Fitting a minibinder to a DUF6957 domain

The site on this DUF6957 domain-containing protein from Gammaproteobacteria mixes greasy side chains with acidic and basic ones, spread over helices, strands and loops. A binder must cover the nonpolar surface while finding partners for the polar groups it shields from water.

Target sequence: MNIEEFLDQTDRVFNDEGIPCDFGCSQHSIPTMIEYVKNNLSPYPYTVVSGWKWIDIDVSKEIKEDLKKYGFKPCALFARKVIDAERMRRFNSVRTTLLQGFHNNCIFLTQNTAYILCGPGKRVSINSRVFSSLMG

Starting 68-residue minibinder: MDRVFPKATEEELEEYFRRLLRQAYREYRKRGDLEGYRRFARKARRQKRRIKEKKIDFSPLLHILPLQ

Folding the sequences together gives this model.
Amino acid sequence: MNIEEFLDQTDRVFNDEGIPCDFGCSQHSIPTMIEYVKNNLSPYPYTVVSGWKWIDIDVSKEIKEDLKKYGFKPCALFARKVIDAERMRRFNSVRTTLLQGFHNNCIFLTQNTAYILCGPGKRVSINSRVFSSLMG
Amino acid sequence: MDRVFPKATEEELEEYFRRLLRQAYREYRKRGDLEGYRRFARKARRQKRRIKEKKIDFSPLLHILPLQ
């Protein structure tokens, strides 16, 4: 990965640019969404986030099909602020692993957590090499 | 496993960009392209300024390995 691409793609993740994304719920709806997670997505703990960015990971068709076989989509989430978390007290921000399921237009389920997306967010696409750097 | 981070300090931000610029200088010197390094450095300083001005949580970038 060249250093110019690294700088440009990390900037995409951490700035406030991107395609406006109409996913998410109002703050008023958060208690309802927490209840949905408890009733329908047990045993996943919930985490409510804001300032979120939906990351599409640019992968080949073959990789996308392989991920689907294991129950994943090539999407991850970066959130600048954790508003409320069932099990955690020391979060300021989070970078998730891959998406397993998306519910009620605002619940981003990973392999270990149900993220409730509060308020508006943005959507960006990055290449898989940059994504691997951000995870590792 | 999802990655979660404590909030980064300004000192950690400065150190990250110092390391990034050192690595970029070595890269551009190998290429024989010091003007390219100057352009890169301007972009990197703009990114750092945006992080500071918008109070963006920078902690996830502290754990990205510098390019080899």

All structures and binding effects here are predicted by computation, and none is measured. Each mutant is built on the template, meaning the best design so far. Target residues are always marked as such; all others belong to the binder.

Problem 1. What follows from p.Glu27Gln in helix 1 with the loop mutation p.Leu61Phe?

Solution. The pair is predicted to be neutral, so the starting design remains the template. Gln27 gains contact with target Ile3. Phe61 keeps the leucine's contact with target Phe14 but trades target Thr10 for target Val13 and Leu134. Nearby, Phe58 replaces Pro60 against target Phe14, so gains and losses may cancel.

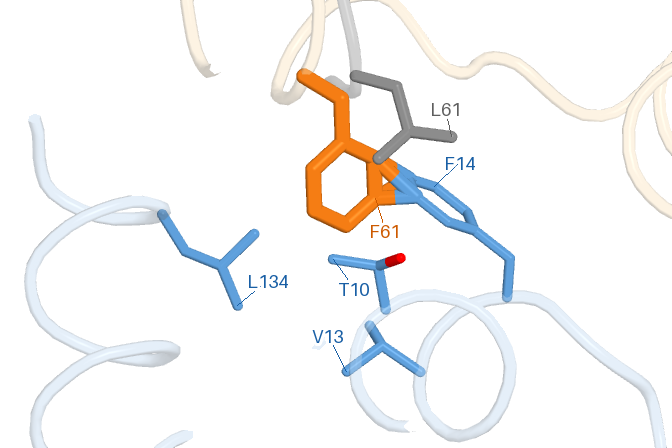
The p.Leu61Phe site, with the old side chain gray, the new one orange, and target Thr10, Val13, Phe14 and Leu134 blue. The close-ups each come from a single predicted structure, whose polar contacts are dashed; the discussion ignores those that don't recur across predictions.

Problem 2. How does p.Phe40Met in helix 2 fare with the loop mutation p.Pro60Tyr?

Solution. This mutant is predicted to be deleterious and is dropped. In the template, Phe40 covers target Ile3, Glu4 and Leu7, while Pro60 rests on target Phe14 and Phe78. The mutant cannot be placed reliably. Losing a flat ring at 40 or crowding position 60 could be responsible.

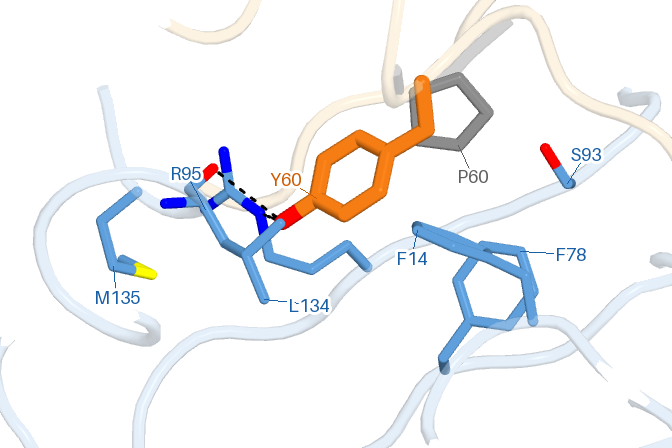
Mutation p.Pro60Tyr near target Phe14, Phe78 and Arg95.

Problem 3. What about p.Phe5Glu in the binder's strand with p.Phe40Leu?

Solution. The predicted effect is deleterious, and the template stands. Phe5 lies along target Arg95, and Phe40 covers the target's first helix. Glutamate could in principle pair with arginine, but with both rings gone no dependable binding mode emerges. Neither mutation can be blamed alone.

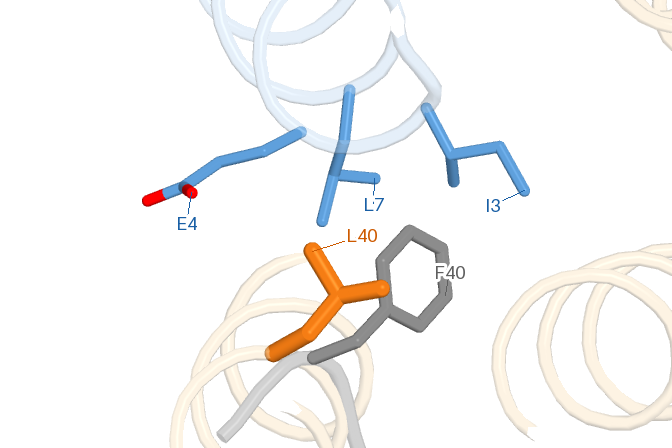
Mutation p.Phe40Leu beside target Ile3, Glu4 and Leu7.

Problem 4. What does p.Ile64Ala do in the C-terminal loop?

Solution. It is predicted to be beneficial and enters the template. Isoleucine touches target Phe6, Ser133 and Leu134; alanine gives up the last. Elsewhere, Glu27 reaches target Ile3, and Lys43 meets target Leu7 and forms a salt bridge with target Asp8, although Gln47 loses its hydrogen bond to target Asp11. A smaller side chain may let the helices settle more favorably.

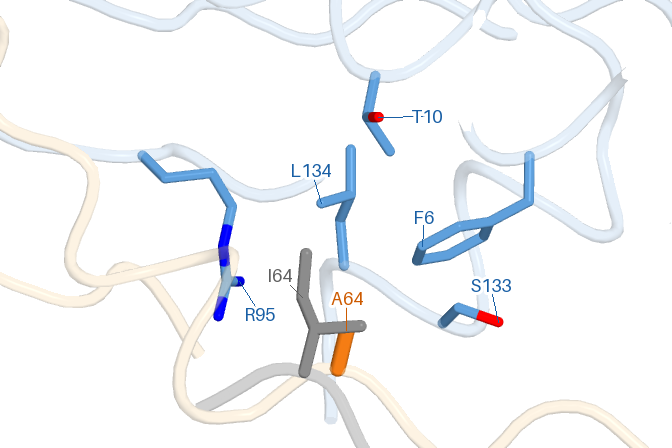
Mutation p.Ile64Ala among target Phe6, Ser133 and Leu134.

Problem 5. What happens with p.Ala8Gly in a loop, p.Glu14Asp in helix 1 and the reversion p.Ala64Ile?

Solution. Together they are predicted to be deleterious, and none is kept. Positions 8 and 14 make no lasting target contact before or after. Ile64 regains target Leu134 while Lys43 loses target Leu7 and Asp8. This fits a preference for a small residue at 64, though the other mutations may contribute.

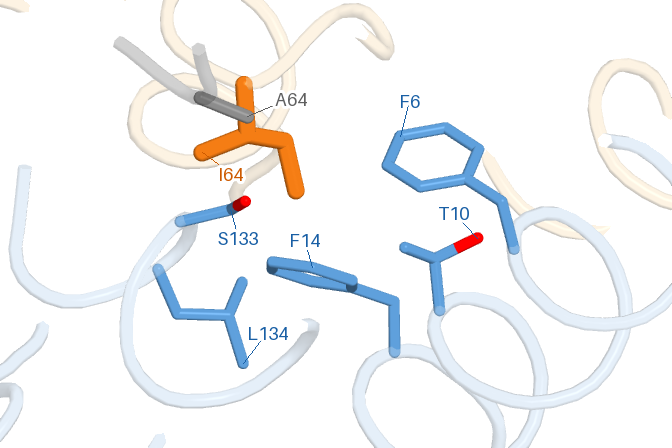
Mutation p.Ala64Ile with target Phe6, Ser133 and Leu134.

Problem 6. How does p.Ala64Ser compare?

Solution. Serine is predicted to be neutral, so alanine stays. It retains target Phe6 and Ser133 and adds target Leu134, while Leu67 leaves target Phe6. Small size seems to matter more here than polarity.

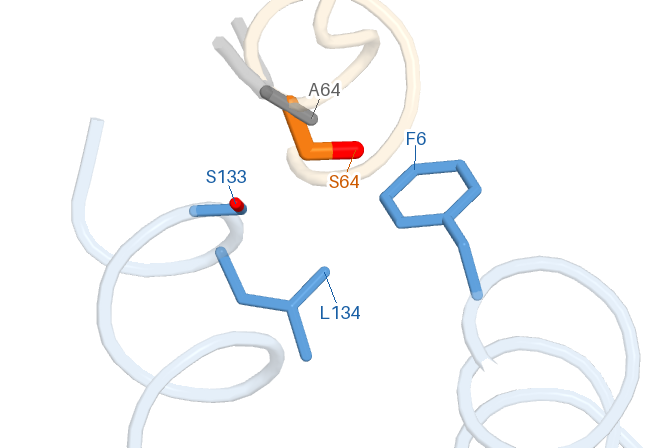
Mutation p.Ala64Ser beside target Phe6, Ser133 and Leu134.

Problem 7. What is the effect of p.Leu20Val in helix 1?

Solution. The mutation is predicted to be deleterious, and leucine remains. Leu20 rests against target Ile3, which the shorter valine only grazes. Ala24 picks up that contact, but Ala64 loses target Ser133. Reduced reach is a plausible cause, as is valine's poorer fit to helices.

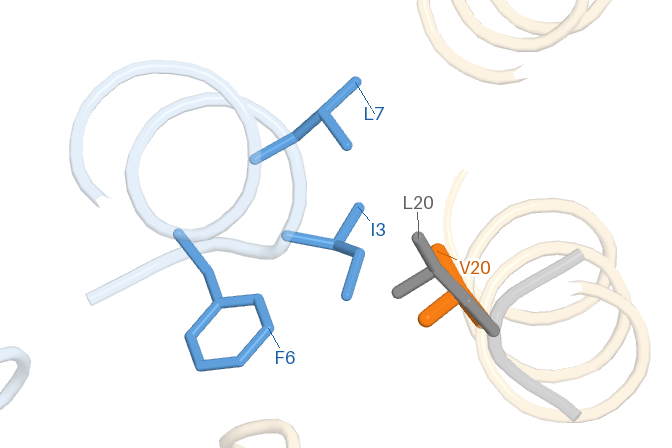
Mutation p.Leu20Val near target Ile3, Phe6 and Leu7.

Problem 8. What comes of p.Arg3Tyr in the strand with p.Arg50Glu in helix 2?

Solution. The prediction is neutral, leaving the template unchanged. Tyr3 preserves the backbone hydrogen bond to target Arg95, removes a positive charge beside it and touches target Met135. Glu50 meets target Asn15 but replaces a salt bridge to target Asp11 with negative charge near target Asp11 and Asp16. Relieving one repulsion may offset creating another.

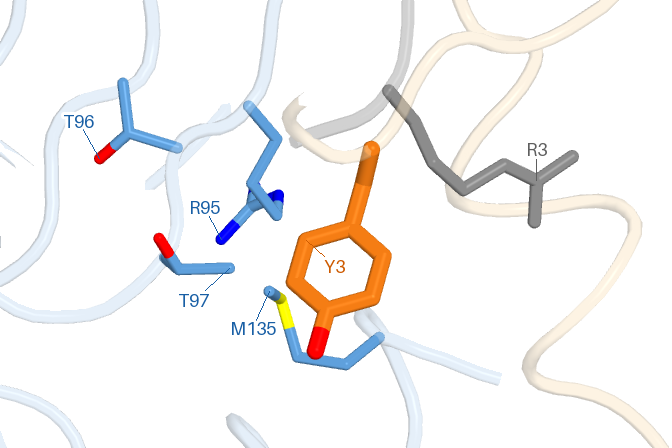
Mutation p.Arg3Tyr alongside target Arg95 and Met135.

Problem 9. How do the loop mutations p.Ile56Ala and p.His63Tyr fare?

Solution. They are predicted to be neutral and are not retained. Ile56 contacts target Phe14 and Arg80, whereas alanine merely brushes the latter. Either residue at 63 only skims target Ser133 and Gly136. A new backbone hydrogen bond from Phe5 to target Asn92 and a salt bridge from Arg50 to target Glu17 may compensate for lost packing.

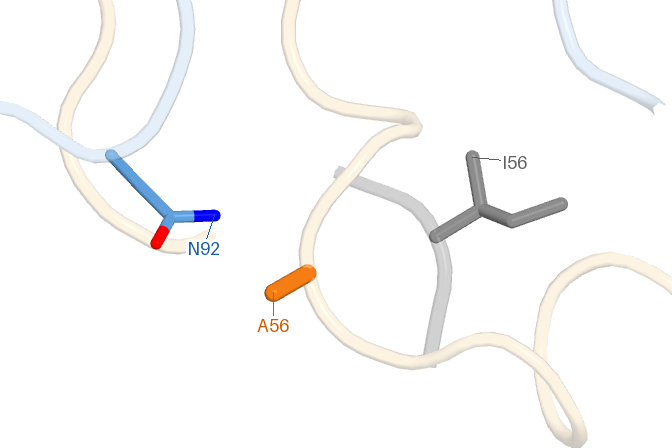
Mutation p.Ile56Ala with target Asn92, the old binder overlaid on the new pose.

Problem 10. What does p.Pro6Leu do just beyond the strand?

Solution. It is predicted to be neutral, and the template is unchanged. Both residues make only glancing contact with target Asn92, which suggests that this side chain contributes little in the present arrangement.

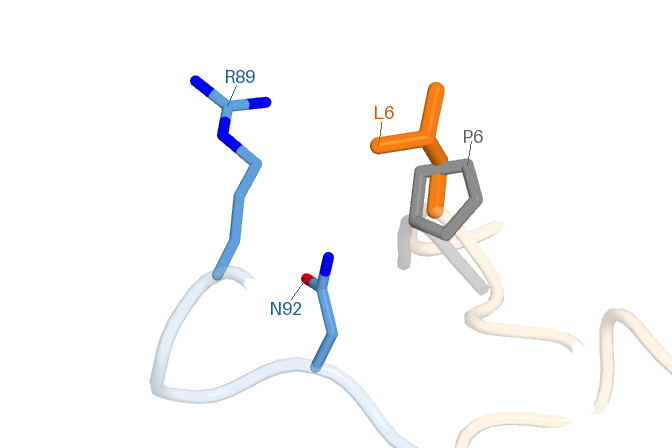
Mutation p.Pro6Leu near target Arg89 and Asn92.

Problem 11. What follows from p.Gln47Trp in helix 2 with p.Pro60Tyr?

Solution. Predicted to be strongly deleterious, this mutant is discarded. In the template, Gln47 hydrogen-bonds to target Thr10 and lies against target Asp11, while Pro60 touches target Phe14. The mutant has no convincing docked arrangement. Crowding is plausible, but although Tyr60 also appears in mutant 2, neither case isolates it.

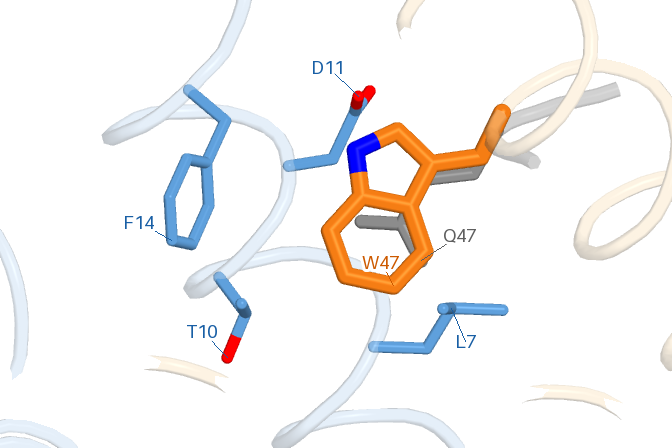
Mutation p.Gln47Trp among target Leu7, Thr10, Asp11 and Phe14.

Problem 12. How does the strand respond to p.Phe5Leu?

Solution. A neutral effect is predicted, so Phe5 stays. Leucine keeps the backbone hydrogen bond to target Ser93 and the packing against target Arg95, and adds target Phe78. Lys43 loses target Leu7 and Asp8. Strand pairing apparently needs no ring here.

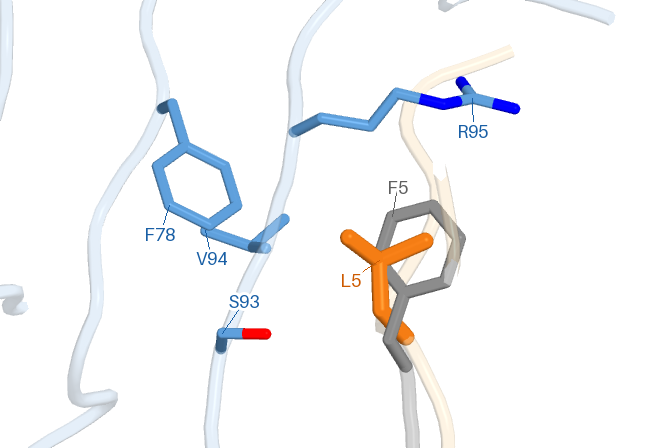
Mutation p.Phe5Leu beside target Phe78, Ser93 and Arg95.

Problem 13. What about the loop mutation p.Lys7Asn with p.Ala24Met and p.Glu27Asp in helix 1?

Solution. The combination is predicted to be strongly deleterious and is dropped. In the template, Lys7 has no persistent partner, Ala24 grazes target Ile3, and Glu27 leans on it. Methionine might crowd that spot and aspartate might weaken the helix, but the modelled complex is too uncertain to tell.

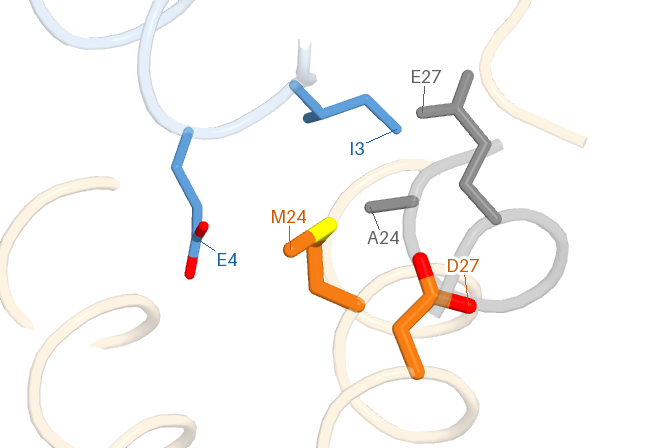
Mutations p.Ala24Met and p.Glu27Asp near target Ile3 and Glu4.

Problem 14. What do the loop mutations p.Asp2Arg, p.Lys7Arg and p.Ala64Phe do together?

Solution. They are predicted to be strongly deleterious, and the template stands. Asp2 hydrogen-bonds to target Thr97, Thr110 and Tyr115, whereas Arg2 finds no stable contact. Position 7 stays unengaged, and Phe64 leaves target Phe6, only brushing target Arg129 and Ser133. The binder shifts, breaking the backbone pairing of Arg3 with target Arg95. Both the lost carboxylate and the bulk at 64 are plausible causes.

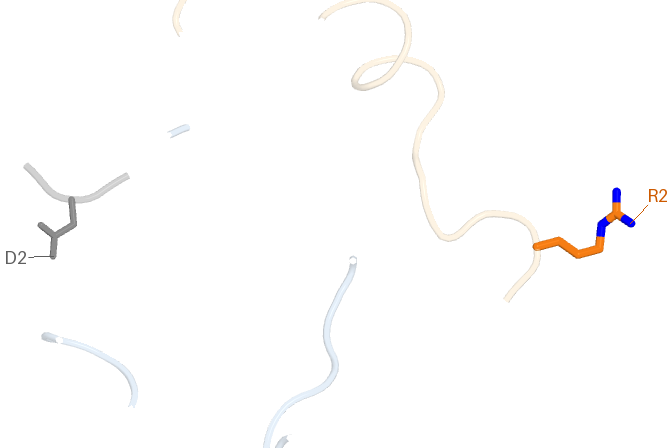
Mutation p.Asp2Arg, with the old binder overlaid on the new pose and no target residue near enough to draw.

Problem 15. What is the effect of p.Arg31His in helix 1?

Solution. The change is predicted to be neutral, and arginine stays. Histidine gives up the salt bridge to target Glu4 without finding another partner, and some packing is lost elsewhere. Lys43 now pairs with that glutamate, perhaps making up the difference.

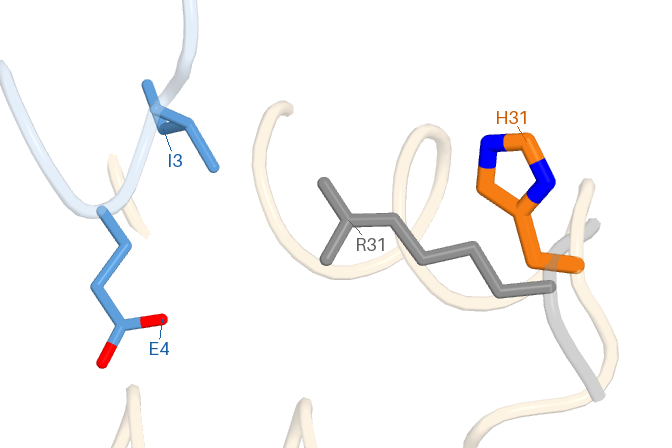
Mutation p.Arg31His with target Ile3 and Glu4.

Problem 16. How does p.Val4Tyr in the strand fare with p.Tyr28Phe in helix 1?

Solution. The pair is predicted to be beneficial, and this mutant becomes the template. Val4 touches target Met88. Tyr4 also reaches target Val82, Phe91 and Val94 and hydrogen-bonds to target Thr47 and Tyr115. Phe28 still lies against target Glu4 but loses the hydrogen bond. Tyr4's ring and hydroxyl seem well matched to this partly polar pocket, although its effect is not isolated.

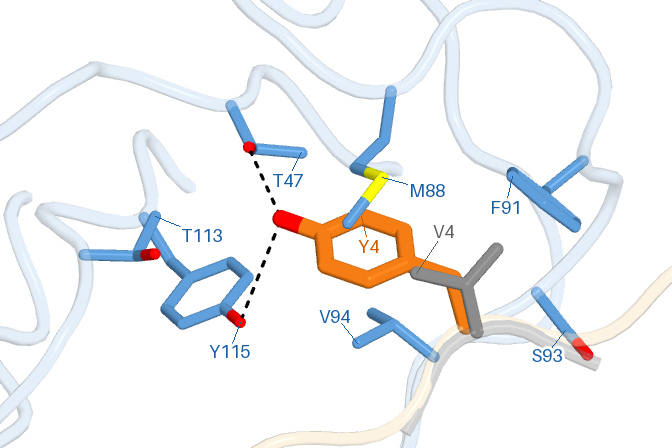
Mutation p.Val4Tyr among target Thr47, Met88, Phe91, Val94 and Tyr115.

Problem 17. What comes of combining p.Phe5Tyr, p.Pro6Leu and p.Pro60Ala?

Solution. The predicted effect is beneficial, and all three enter the template. Each keeps its predecessor's partners: target Asn92, Ser93 and Arg95 for Tyr5 in the strand, target Phe91 for Leu6, and target Phe14 and Phe78 for Ala60. Ile56 adds target Asn15, but the contacts do not clearly explain the gain.

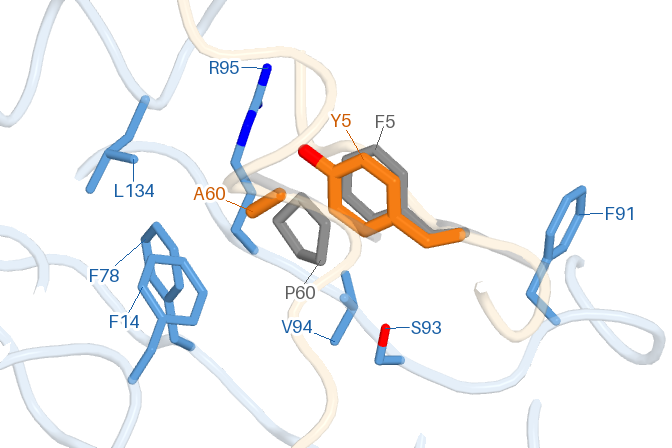
Mutations p.Phe5Tyr and p.Pro60Ala near target Phe14, Phe78, Ser93 and Arg95.

Problem 18. What happens with p.Glu14Asp in helix 1 and p.Leu67Tyr near the C-terminus?

Solution. This mutant is predicted to be beneficial, and both mutations are kept. Position 14 remains off the interface. Leu67 has no steady partner in the template, whereas Tyr67 hydrogen-bonds to the backbone of target Met1 and covers target Ile3. Phe28 and Pro66 also replace Leu20 and Gln23 against that isoleucine. Tyr67 is the likelier contributor, though it is not tested alone.

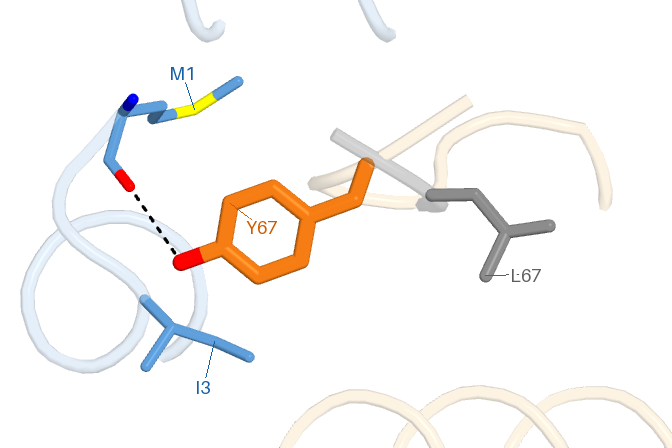
Mutation p.Leu67Tyr beside target Met1 and Ile3.

Mutant 18 is the best design overall, predicted to be far better than the start, with a confidently modelled interface. It carries p.Val4Tyr, p.Phe5Tyr, p.Pro6Leu, p.Glu14Asp, p.Tyr28Phe, p.Pro60Ala, p.Ile64Ala and p.Leu67Tyr.

Final sequence: MDRYYLKATEEELDEYFRRLLRQAYREFRKRGDLEGYRRFARKARRQKRRIKEKKIDFSALLHALPYQ

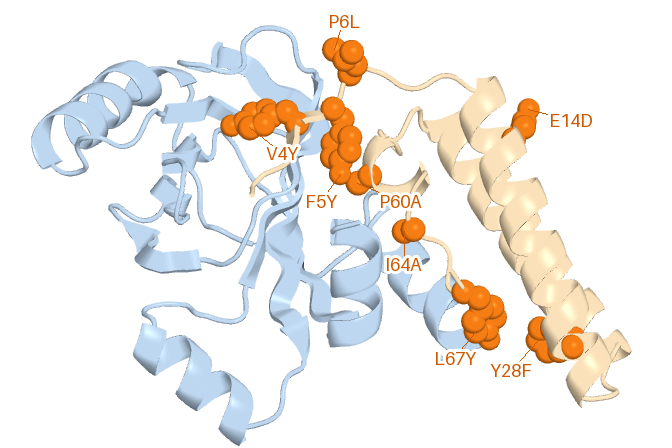
The whole final complex, with the target pale blue, the binder pale orange and side chains that differ from the start as orange spheres.

The predictions favor a binder strand whose backbone pairs with target Asn92, Ser93 and Arg95. Aspartate at 2 suits the hydroxyls of target Thr97, Thr110 and Tyr115, tyrosine at 4 supplies both packing and hydrogen bonds, and position 5 accepts an aromatic residue or leucine. Around target Ile3, Phe6 and Leu7, the favored design offers leucine at 20, phenylalanine at 28 and 40, and tyrosine at 67. Basic residues at 31, 43 and 50 complement target Glu4, Asp8 and Asp11, though individual salt bridges appear replaceable. Nonpolar residues at 56, 60 and 61 cover target Phe14, with small side chains favored at 60 and 64.

The predictions argue most directly against valine at 20 and isoleucine at 64. On the weaker evidence of combined mutations, they also discourage reversing the charge at 2, removing the ring at 40, and adding bulk at 24, 47 or 60.